# Fitting a nanobody to TonB

The nanobody covered a patch of TonB, a bacterial protein that powers outer-membrane transport, where a strand edge turns through a short loop into a helix. The surface mixes exposed valines with acidic and basic side chains.

Target: MQHAFHRALNVAAIAAAMALSQPVFAGNPIKRVDPVYPAEAARAGTTGYVEVEYSVGPDGKVTDVSVVDAKPGRVFVAAAVKAVKQWEFAPGESHGKVKLEFKL

Starting nanobody: QVQLQESGGGLVQAGGSLRLSCAASGSIFGGDFVDWDRQAPGKQRELVATIFKYSSINYADSVKGRFTISRDNAKNTVYLQMNSLKPEDTAVYYCNAWRFKNSSDAAEYWGQGTQVTVSS

The predicted pose of the binder on its target:
């Protein structure tokens, strides 16, 4: 009883802290546009990734995109940002993070 | 028309060190990332190192362990510390600052370059 009571209190405290710290996530897009593979990278056999954060406005459209990681450097960044800016989500303000892979 | 200024290049013997600086007017770190490229004569431009706005860092395999990218927000400056230099590191080194907004037409800033020459 005392052991189960302490576990119940710990679970409640963790859940409250997680709820207070959790952002609103956008979920899956209802319109997804794939990035266009850059022609020079395709010819060179270059692969990589771009990881972006984004904000979703009340109308479900992407309002901001920020690049938080990418490799190699800027090779895929423009393609990734252009694609994500065309994504659409269910209405309601939220934000998300995605890693876009560029593989041949 | 880009207001980035590279400095710190020069002639150094193999095994030596140089520190490059990339300074900008205004906040260079209000953008997404800063990278260093290099271009040797007759070769394609090569990405060397990138530092992102949350301080994630990537290096080209050819410089990993020898080069260190860092930044000083108070001086609005990004550095490239180059140790254990080799003749194949000889190139013009460029810094580039990238900023993305609500459009795909992110501003791109380029420096004029600084020459690094590594003699054998």
């Amino acid at each position: 009883m005392q052991h189960a009571f302490h576990r119940a209190l710990n679970v409640a405290a963790i859940a409250a802290a997680m709820a207070l710290s959790q952002p609103v996530f956008a979920g899956n897009p209802i319109k997804r546009v794939d990035p266009v593979y850059p022609a020079e990278a395709a010819r060179a056999g270059t692969t990589g990734y771009v990881e972006v954060e984004y904000s979703v406005g009340p109308d479900g459209k992407v309002t901001d995109v920020s690049v938080v990681d990418a490799k190699p450097g800027r090779v895929f960044v423009a393609a990734a940002v252009k694609a994500v800016k065309q994504w659409e989500f269910a209405p309601g303000e939220s934000h998300g993070k995605v890693k876009l892979e560029f593989k041949l | 028309q880009v207001q980035l200024q590279e400095s710190g290049g020069g002639l150094v013997q193999a095994g030596g060190s140089l520190r490059l600086s990339c300074a900008a007017s205004g906040s260079i770190f209000g953008g997404d990332f800063v990278d260093w490229d290099r271009q040797a004569p007759g070769k394609q431009r090569e990405l060397v190192a990138t530092i992102f706005k949350y301080s994630s860092i990537n290096y080209a395999d050819s410089v990993k362990g020898r080069f260190t990218i860092s930044r000083d927000n108070a001086k609005n400056t990004v550095y490239l510390q180059m140790n254990s230099l080799k003749p194949e590191d000889t190139a013009v080194y460029y810094c580039n600052a990238w900023r993305f907004k609500n459009s795909s037409d992110a501003a791109e800033y380029w420096g004029q370059g600084t020459q690094v020459t590594v003699s054998s």

Numbering runs sequentially along each chain, without an antibody scheme. All structures and binding outcomes here were computed, and none was measured.

At the start, the binder's CDR2 lay along target residues S66 to A70 and reached E53. Binder D35 and D37 formed salt bridges with target R74, while CDR3 extended over helix residues V77, V81 and K85.

## Round 1

F52→Y in CDR2 and F100→W in CDR3 left predicted affinity about the same. The tyrosine kept only target V68 and D69 of the phenylalanine's four neighbours. The tryptophan left the target's valine cluster for V62 to V65 and K85, and the pose shifted. The starting design was kept.

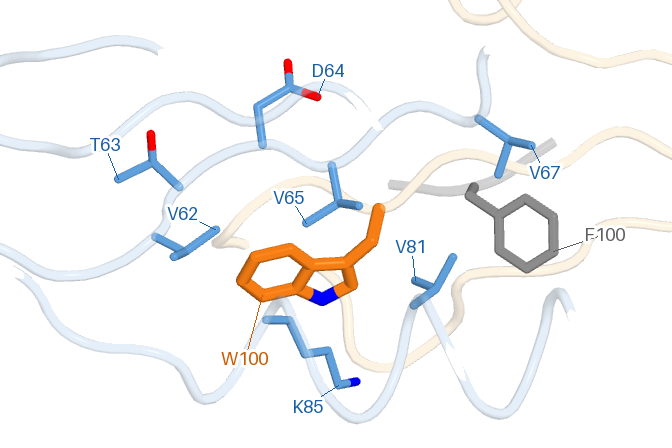
F100→W near target V65, V81 and K85, with the old side chain gray, the new one orange and target residues blue. Dashes in these pictures mark polar contacts in a single prediction; the text follows the consensus of the predictions, so the two can differ.

## Round 2

N58→H in CDR2, with F100→V and S104→D in CDR3, was expected to enhance affinity. The histidine preserved a hydrogen bond to target D69, the smaller valine touched only V81, and the backbone of binder D104 bonded to K85. Binder S56 also gained a hydrogen bond to D69, and E108 a salt bridge to target R74. These polar gains may have outweighed the lost packing, and all three substitutions were carried forward.

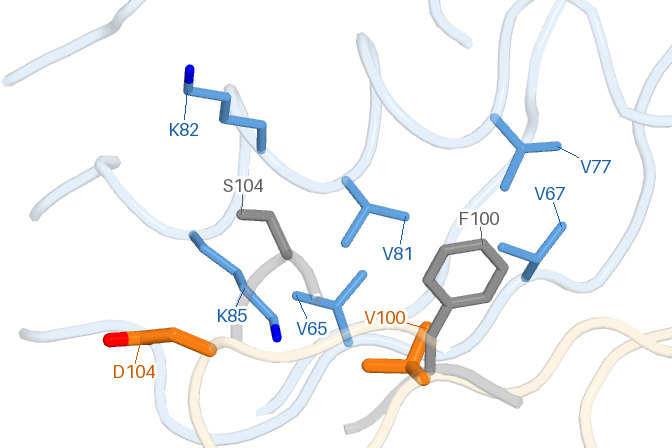
F100→V and S104→D near target V67, V77, V81 and K85.

## Round 3

With F33→L in CDR1 and W98→F in CDR3, predicted binding was essentially unchanged. The leucine gave up target V67, while F98 added R74 and A78 to the tryptophan's contact with V77. Loss and gain may have cancelled, and neither substitution was kept.

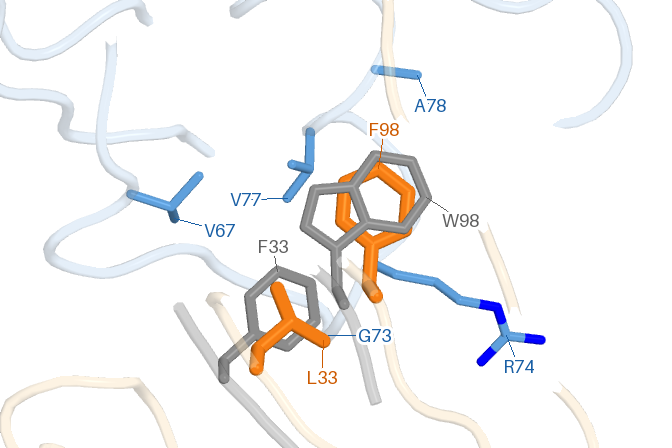
F33→L and W98→F beside target V67, R74, V77 and A78.

## Round 4

The calculation strongly disfavored F52→S, Y54→E, K101→R and E108→K. Serine scarcely reached the strand that F52 had covered, and R101 only brushed the target. E54 and K108 lost their predecessors' bonds to target E53 and R74, plausibly because each now faced a like charge. The pose shifted, and the round 2 design stood.

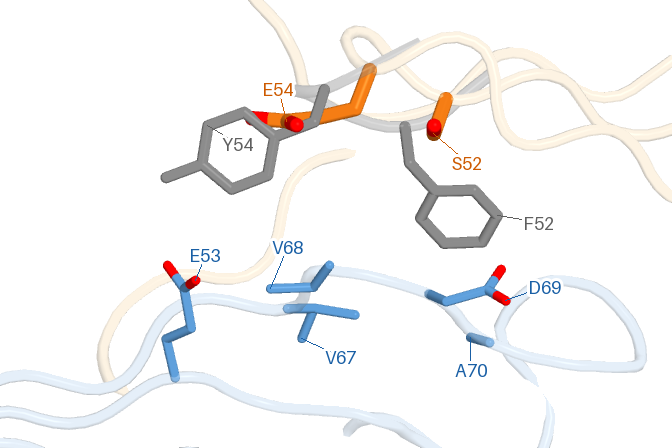
F52→S and Y54→E with target E53 and V67 to A70.

## Round 5

T50→N, F52→I and K53→S in CDR2, together with V100→I, were predicted to bind far worse. The set removed the aromatic cover over target V67 to A70 and the lysine that bonded to E53 and S66. No reliable complex emerged, so the cause could not be located, and the set was dropped.

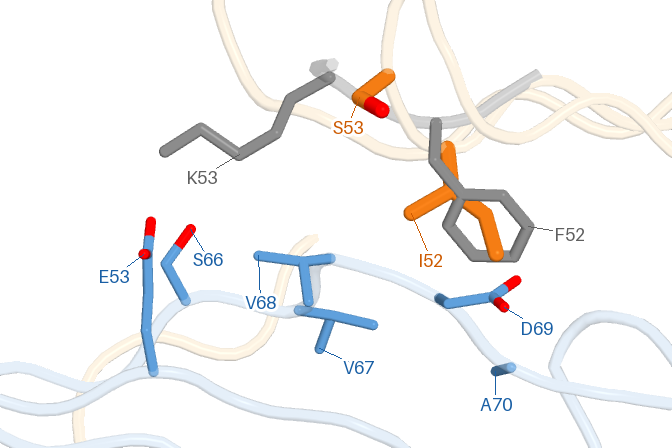
F52→I and K53→S, laid onto the earlier pose, near target E53 and S66 to A70.

## Round 6

F52→L, Y54→R and W98→F were expected to reduce affinity. The arginine formed a salt bridge with target E53, and F98 added contact with R74, but the leucine touched only D69. Binder F33 also lost target V67, and K53 its bond to S66. Thinner coverage of the strand may have been the cost in this setting, and nothing was adopted.

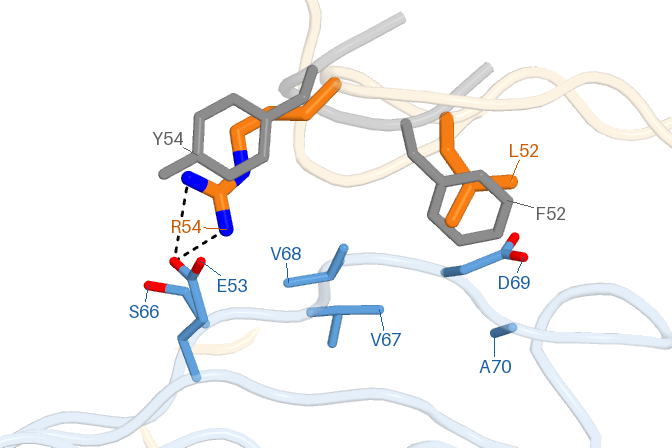
F52→L and Y54→R along target E53 and S66 to A70.

## Round 7

The variant with S56→I, W98→F and K101→G was predicted to bind better. In CDR2, isoleucine replaced a hydrogen bond to target D69 with packing against it. F98 held V77 as the tryptophan had. Binder K101 had only grazed target K85, whereas the glycine bonded to it through its backbone, perhaps helped by flexibility and the removal of a like charge. This became the best design so far.

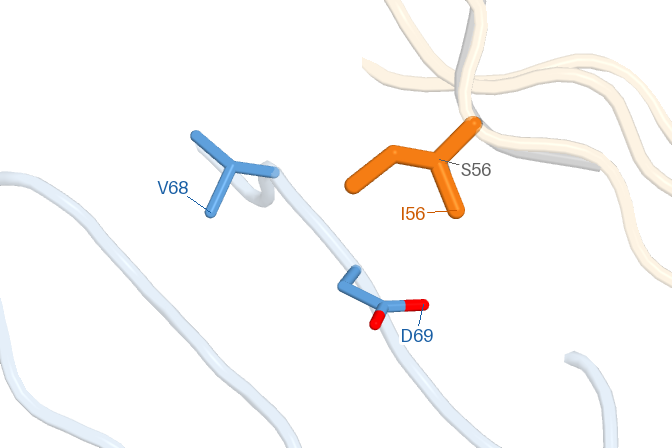
S56→I beside target V68 and D69.

## Round 8

F98→Y, V100→P and A106→K, all in CDR3, were expected to reduce affinity sharply. F98 had rested on target V77 and V100 on V65 and V81, while A106 had no stable partner. A hydroxyl or a rigid proline might disturb that packing, but the variant could not be placed with confidence. It was discarded.

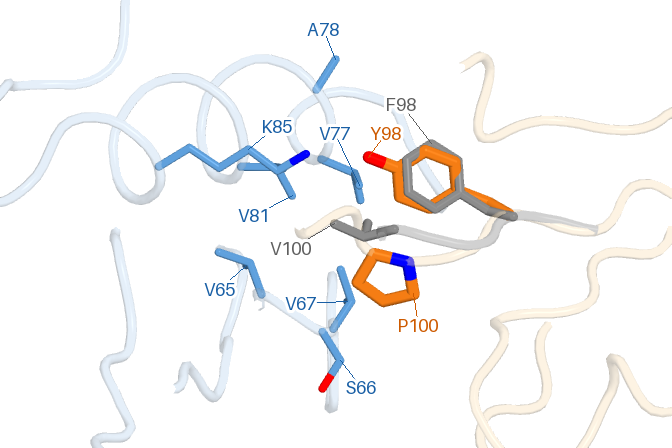
V100→P and F98→Y, laid onto the earlier pose, near target V65, V77 and V81.

## Round 9

Predicted binding was far worse with D32→G and D35→E in CDR1, plus F52→I and V100→L. Glycine lost the aspartate's contacts with target V67, including a hydrogen bond to its backbone, and binder Y54 let go of E53. Yet E35 still paired with R74, I52 still covered V67 to A70, and L100 touched S66, V67 and V81. The contacts only partly explained so large a drop, and the round 7 design remained.

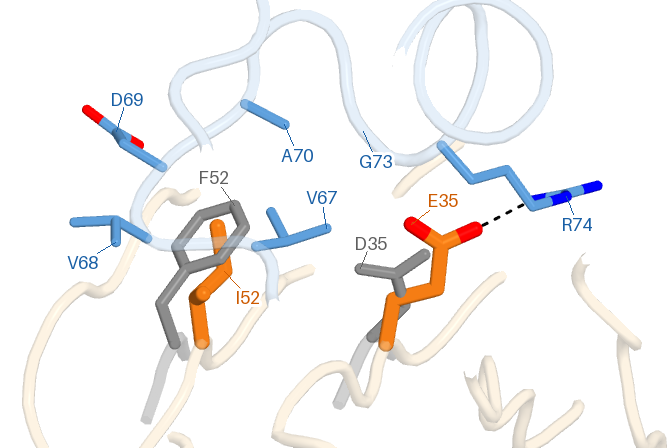
F52→I and D35→E with target V67 to A70, G73 and R74.

## Round 10

F29→S, F33→L, F52→L and Y54→R were favored by the calculation. Position 29 stayed off the interface, L33 kept only target R74, L52 kept only D69, and R54 paired with E53 as binder K53 released it. Binder D35 gained contact with target G73 and a hydrogen bond to the R74 backbone, while framework L47 reached P72.

The same substitutions at 52 and 54 had been in the disfavored round 6 set, so their effect apparently depended on context. Trimming both phenylalanines may have let the binder settle against the target's loop. All four were carried forward.

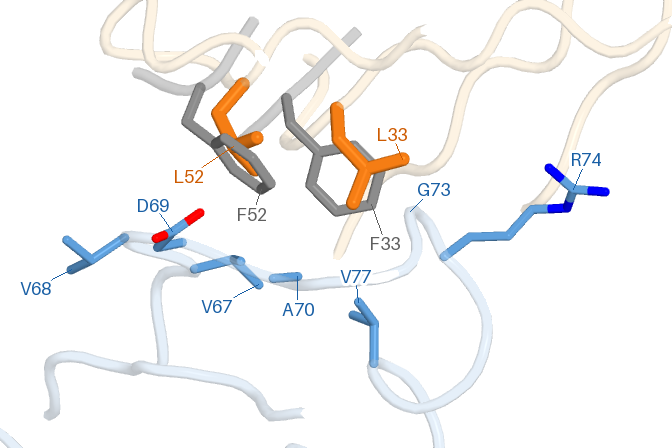
F52→L and F33→L near target V67 to A70, G73, R74 and V77.

## Round 11

L52→F, R54→Y and H58→N, which restored three starting residues, were strongly disfavored by the calculation. F52 again covered target V67 to A70, and N58 bonded to D69 and A70. However, Y54 offered E53 a hydrogen bond in place of a salt bridge, and binder D35 lost its hold on G73 and the R74 backbone. Those losses seemed to outweigh broader strand coverage, so the round 10 design stayed.

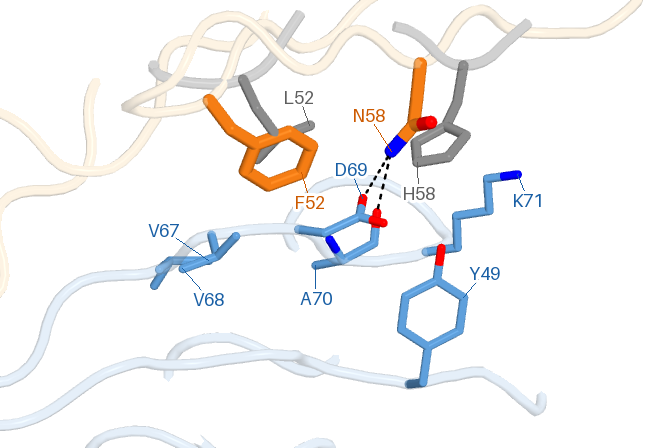
L52→F and H58→N along target V67 to K71.

## Round 12

L33→H, I56→K and H58→L were predicted to bind much worse. They put polar groups where the binder had leaned on target R74 and D69, and removed the histidine that bonded to D69. With no dependable pose, the new contacts were unknown. None was retained.

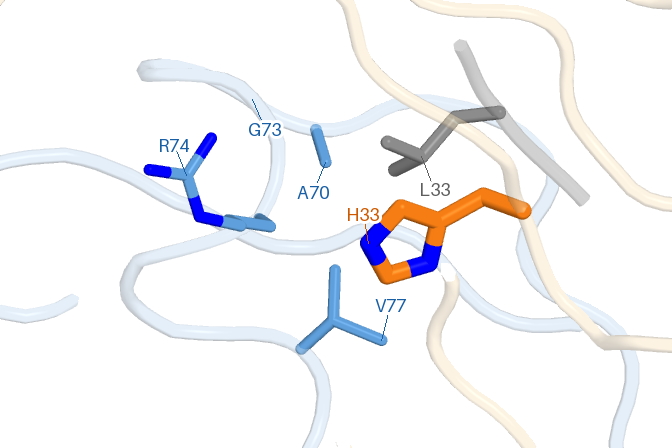
L33→H near target G73, R74 and V77.

## Round 13

A large loss of affinity was expected for D35→N with H58→N. Neutral N35 still touched target R74 but lost both the salt bridge and the backbone hydrogen bond. N58 only skimmed D69 to K71, and binder D32 came away from target V67. Two polar anchors had weakened together, so neither could take sole blame, and both substitutions were dropped.

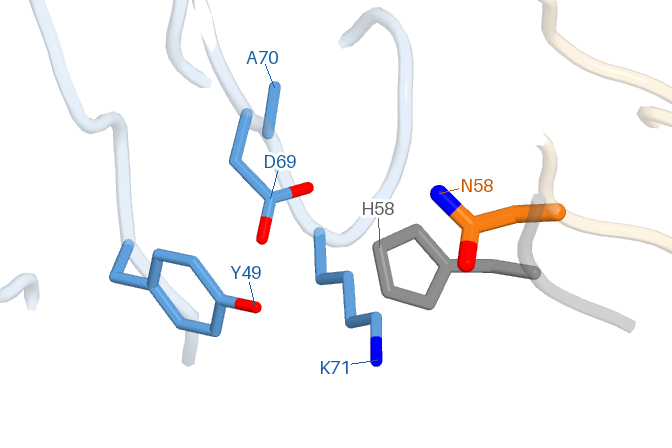
H58→N beside target Y49, D69, A70 and K71.

## Round 14

The calculation weighed heavily against L33→E, R54→N, N96→E and D104→W. The set removed the charge paired with target E53, put acids at two positions that had touched R74, and added bulk near K85. Crowding acids near binder D35 and D37 may have been costly, though no trustworthy pose was available to show it. The round 10 design stood.

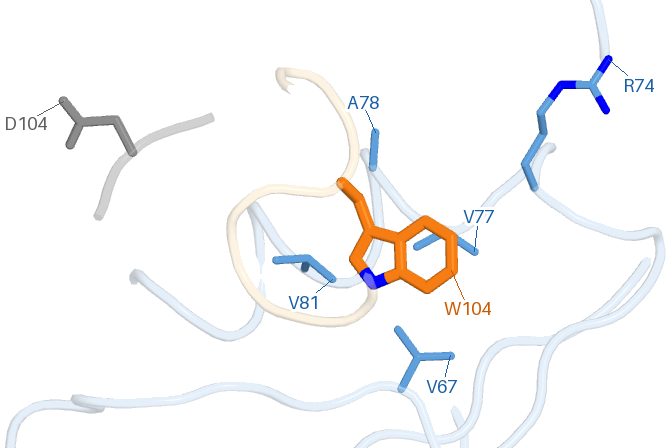
D104→W, laid onto the earlier pose, with target R74, V77, A78 and V81.

## Round 15

S55→G in CDR2 and E108→S in CDR3 were expected to enhance affinity. Position 55 made no lasting contact before or after, and S108 gave up the salt bridge to target R74, which evidently was dispensable. Binder R54 gained a hydrogen bond to target S66 and contact with V68, although D32 lost its bond to the V67 backbone. Glycine may have freed the neighbouring arginine to lie along the strand. The pair was carried forward.

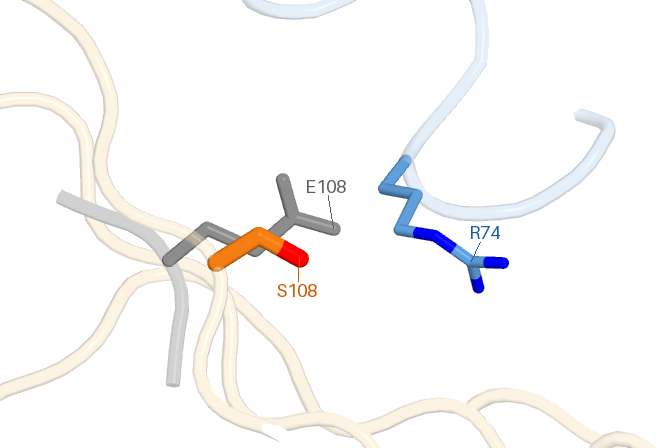
E108→S beside target R74.

## Round 16

L33→G, D35→F, L52→I and F98→S were predicted to bind far worse. Three of these removed side chains that had surrounded target R74, including one of its salt-bridge partners, and the fourth altered the packing against D69 and A70. Dismantling the arginine's site was a plausible cause, but the binder's placement was too uncertain to tell. The set was discarded.

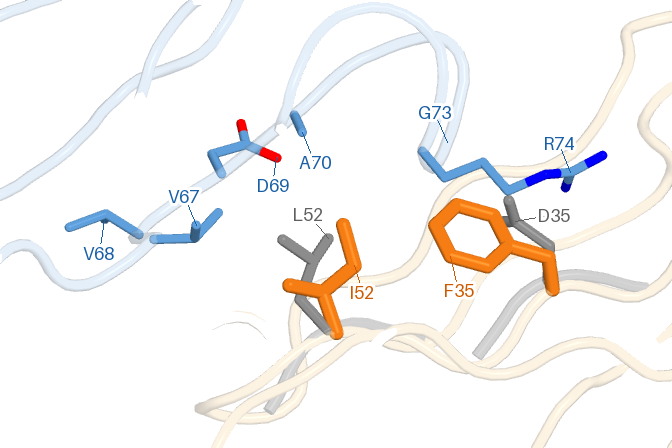
L52→I and D35→F, laid onto the earlier pose, near target D69, A70, G73 and R74.

## Round 17

A106→G and A107→Y in CDR3 made no appreciable difference to predicted affinity. Position 106 just brushed target A78 either way, and position 107 stayed clear of the target. Neither was kept.

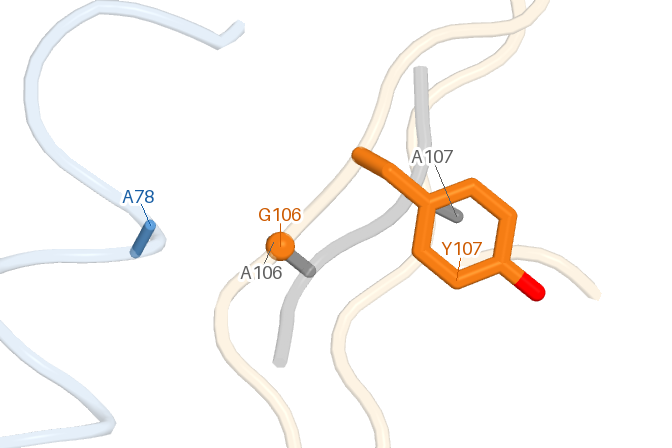
A106→G and A107→Y near target A78.

## What the predictions favor

The round 15 design was the best overall, with a confidently modelled interface, and was predicted to bind far better than the start.

Final nanobody: QVQLQESGGGLVQAGGSLRLSCAASGSISGGDLVDWDRQAPGKQRELVATILKRGIIHYADSVKGRFTISRDNAKNTVYLQMNSLKPEDTAVYYCNAFRVGNSDDAASYWGQGTQVTVSS

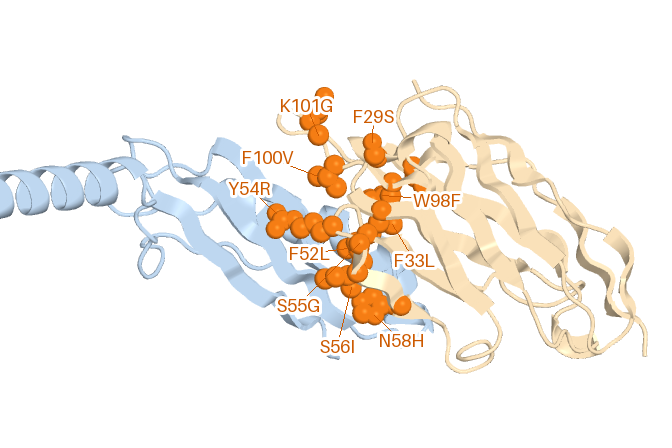
The final complex, with the target pale blue, the binder pale orange and side chains that differ from the start as orange spheres.

The predictions favored enclosing target R74, with binder D35 and D37 supplying negative charge and L33, N96, F98 and W110 surrounding it. Along the strand, they favored arginine at binder position 54 for target E53 and S66, histidine at 58 for D69 and K71, and aliphatic side chains at 52 and 56 against D69. On the helix, the preferred design set F98 against target V77, a compact valine at 100 against V81, and the backbone of G101 against K85.

The changes to avoid were replacing D35 or H58, putting an acid at 54, and stripping the hydrophobic side chains around target R74. Each occurred only in strongly disfavored combinations, so their individual costs remained uncertain. Broader aromatic coverage was not reliably favored, and the smaller side chains at 33 and 52 won out only in a design that also gripped the target's loop more closely.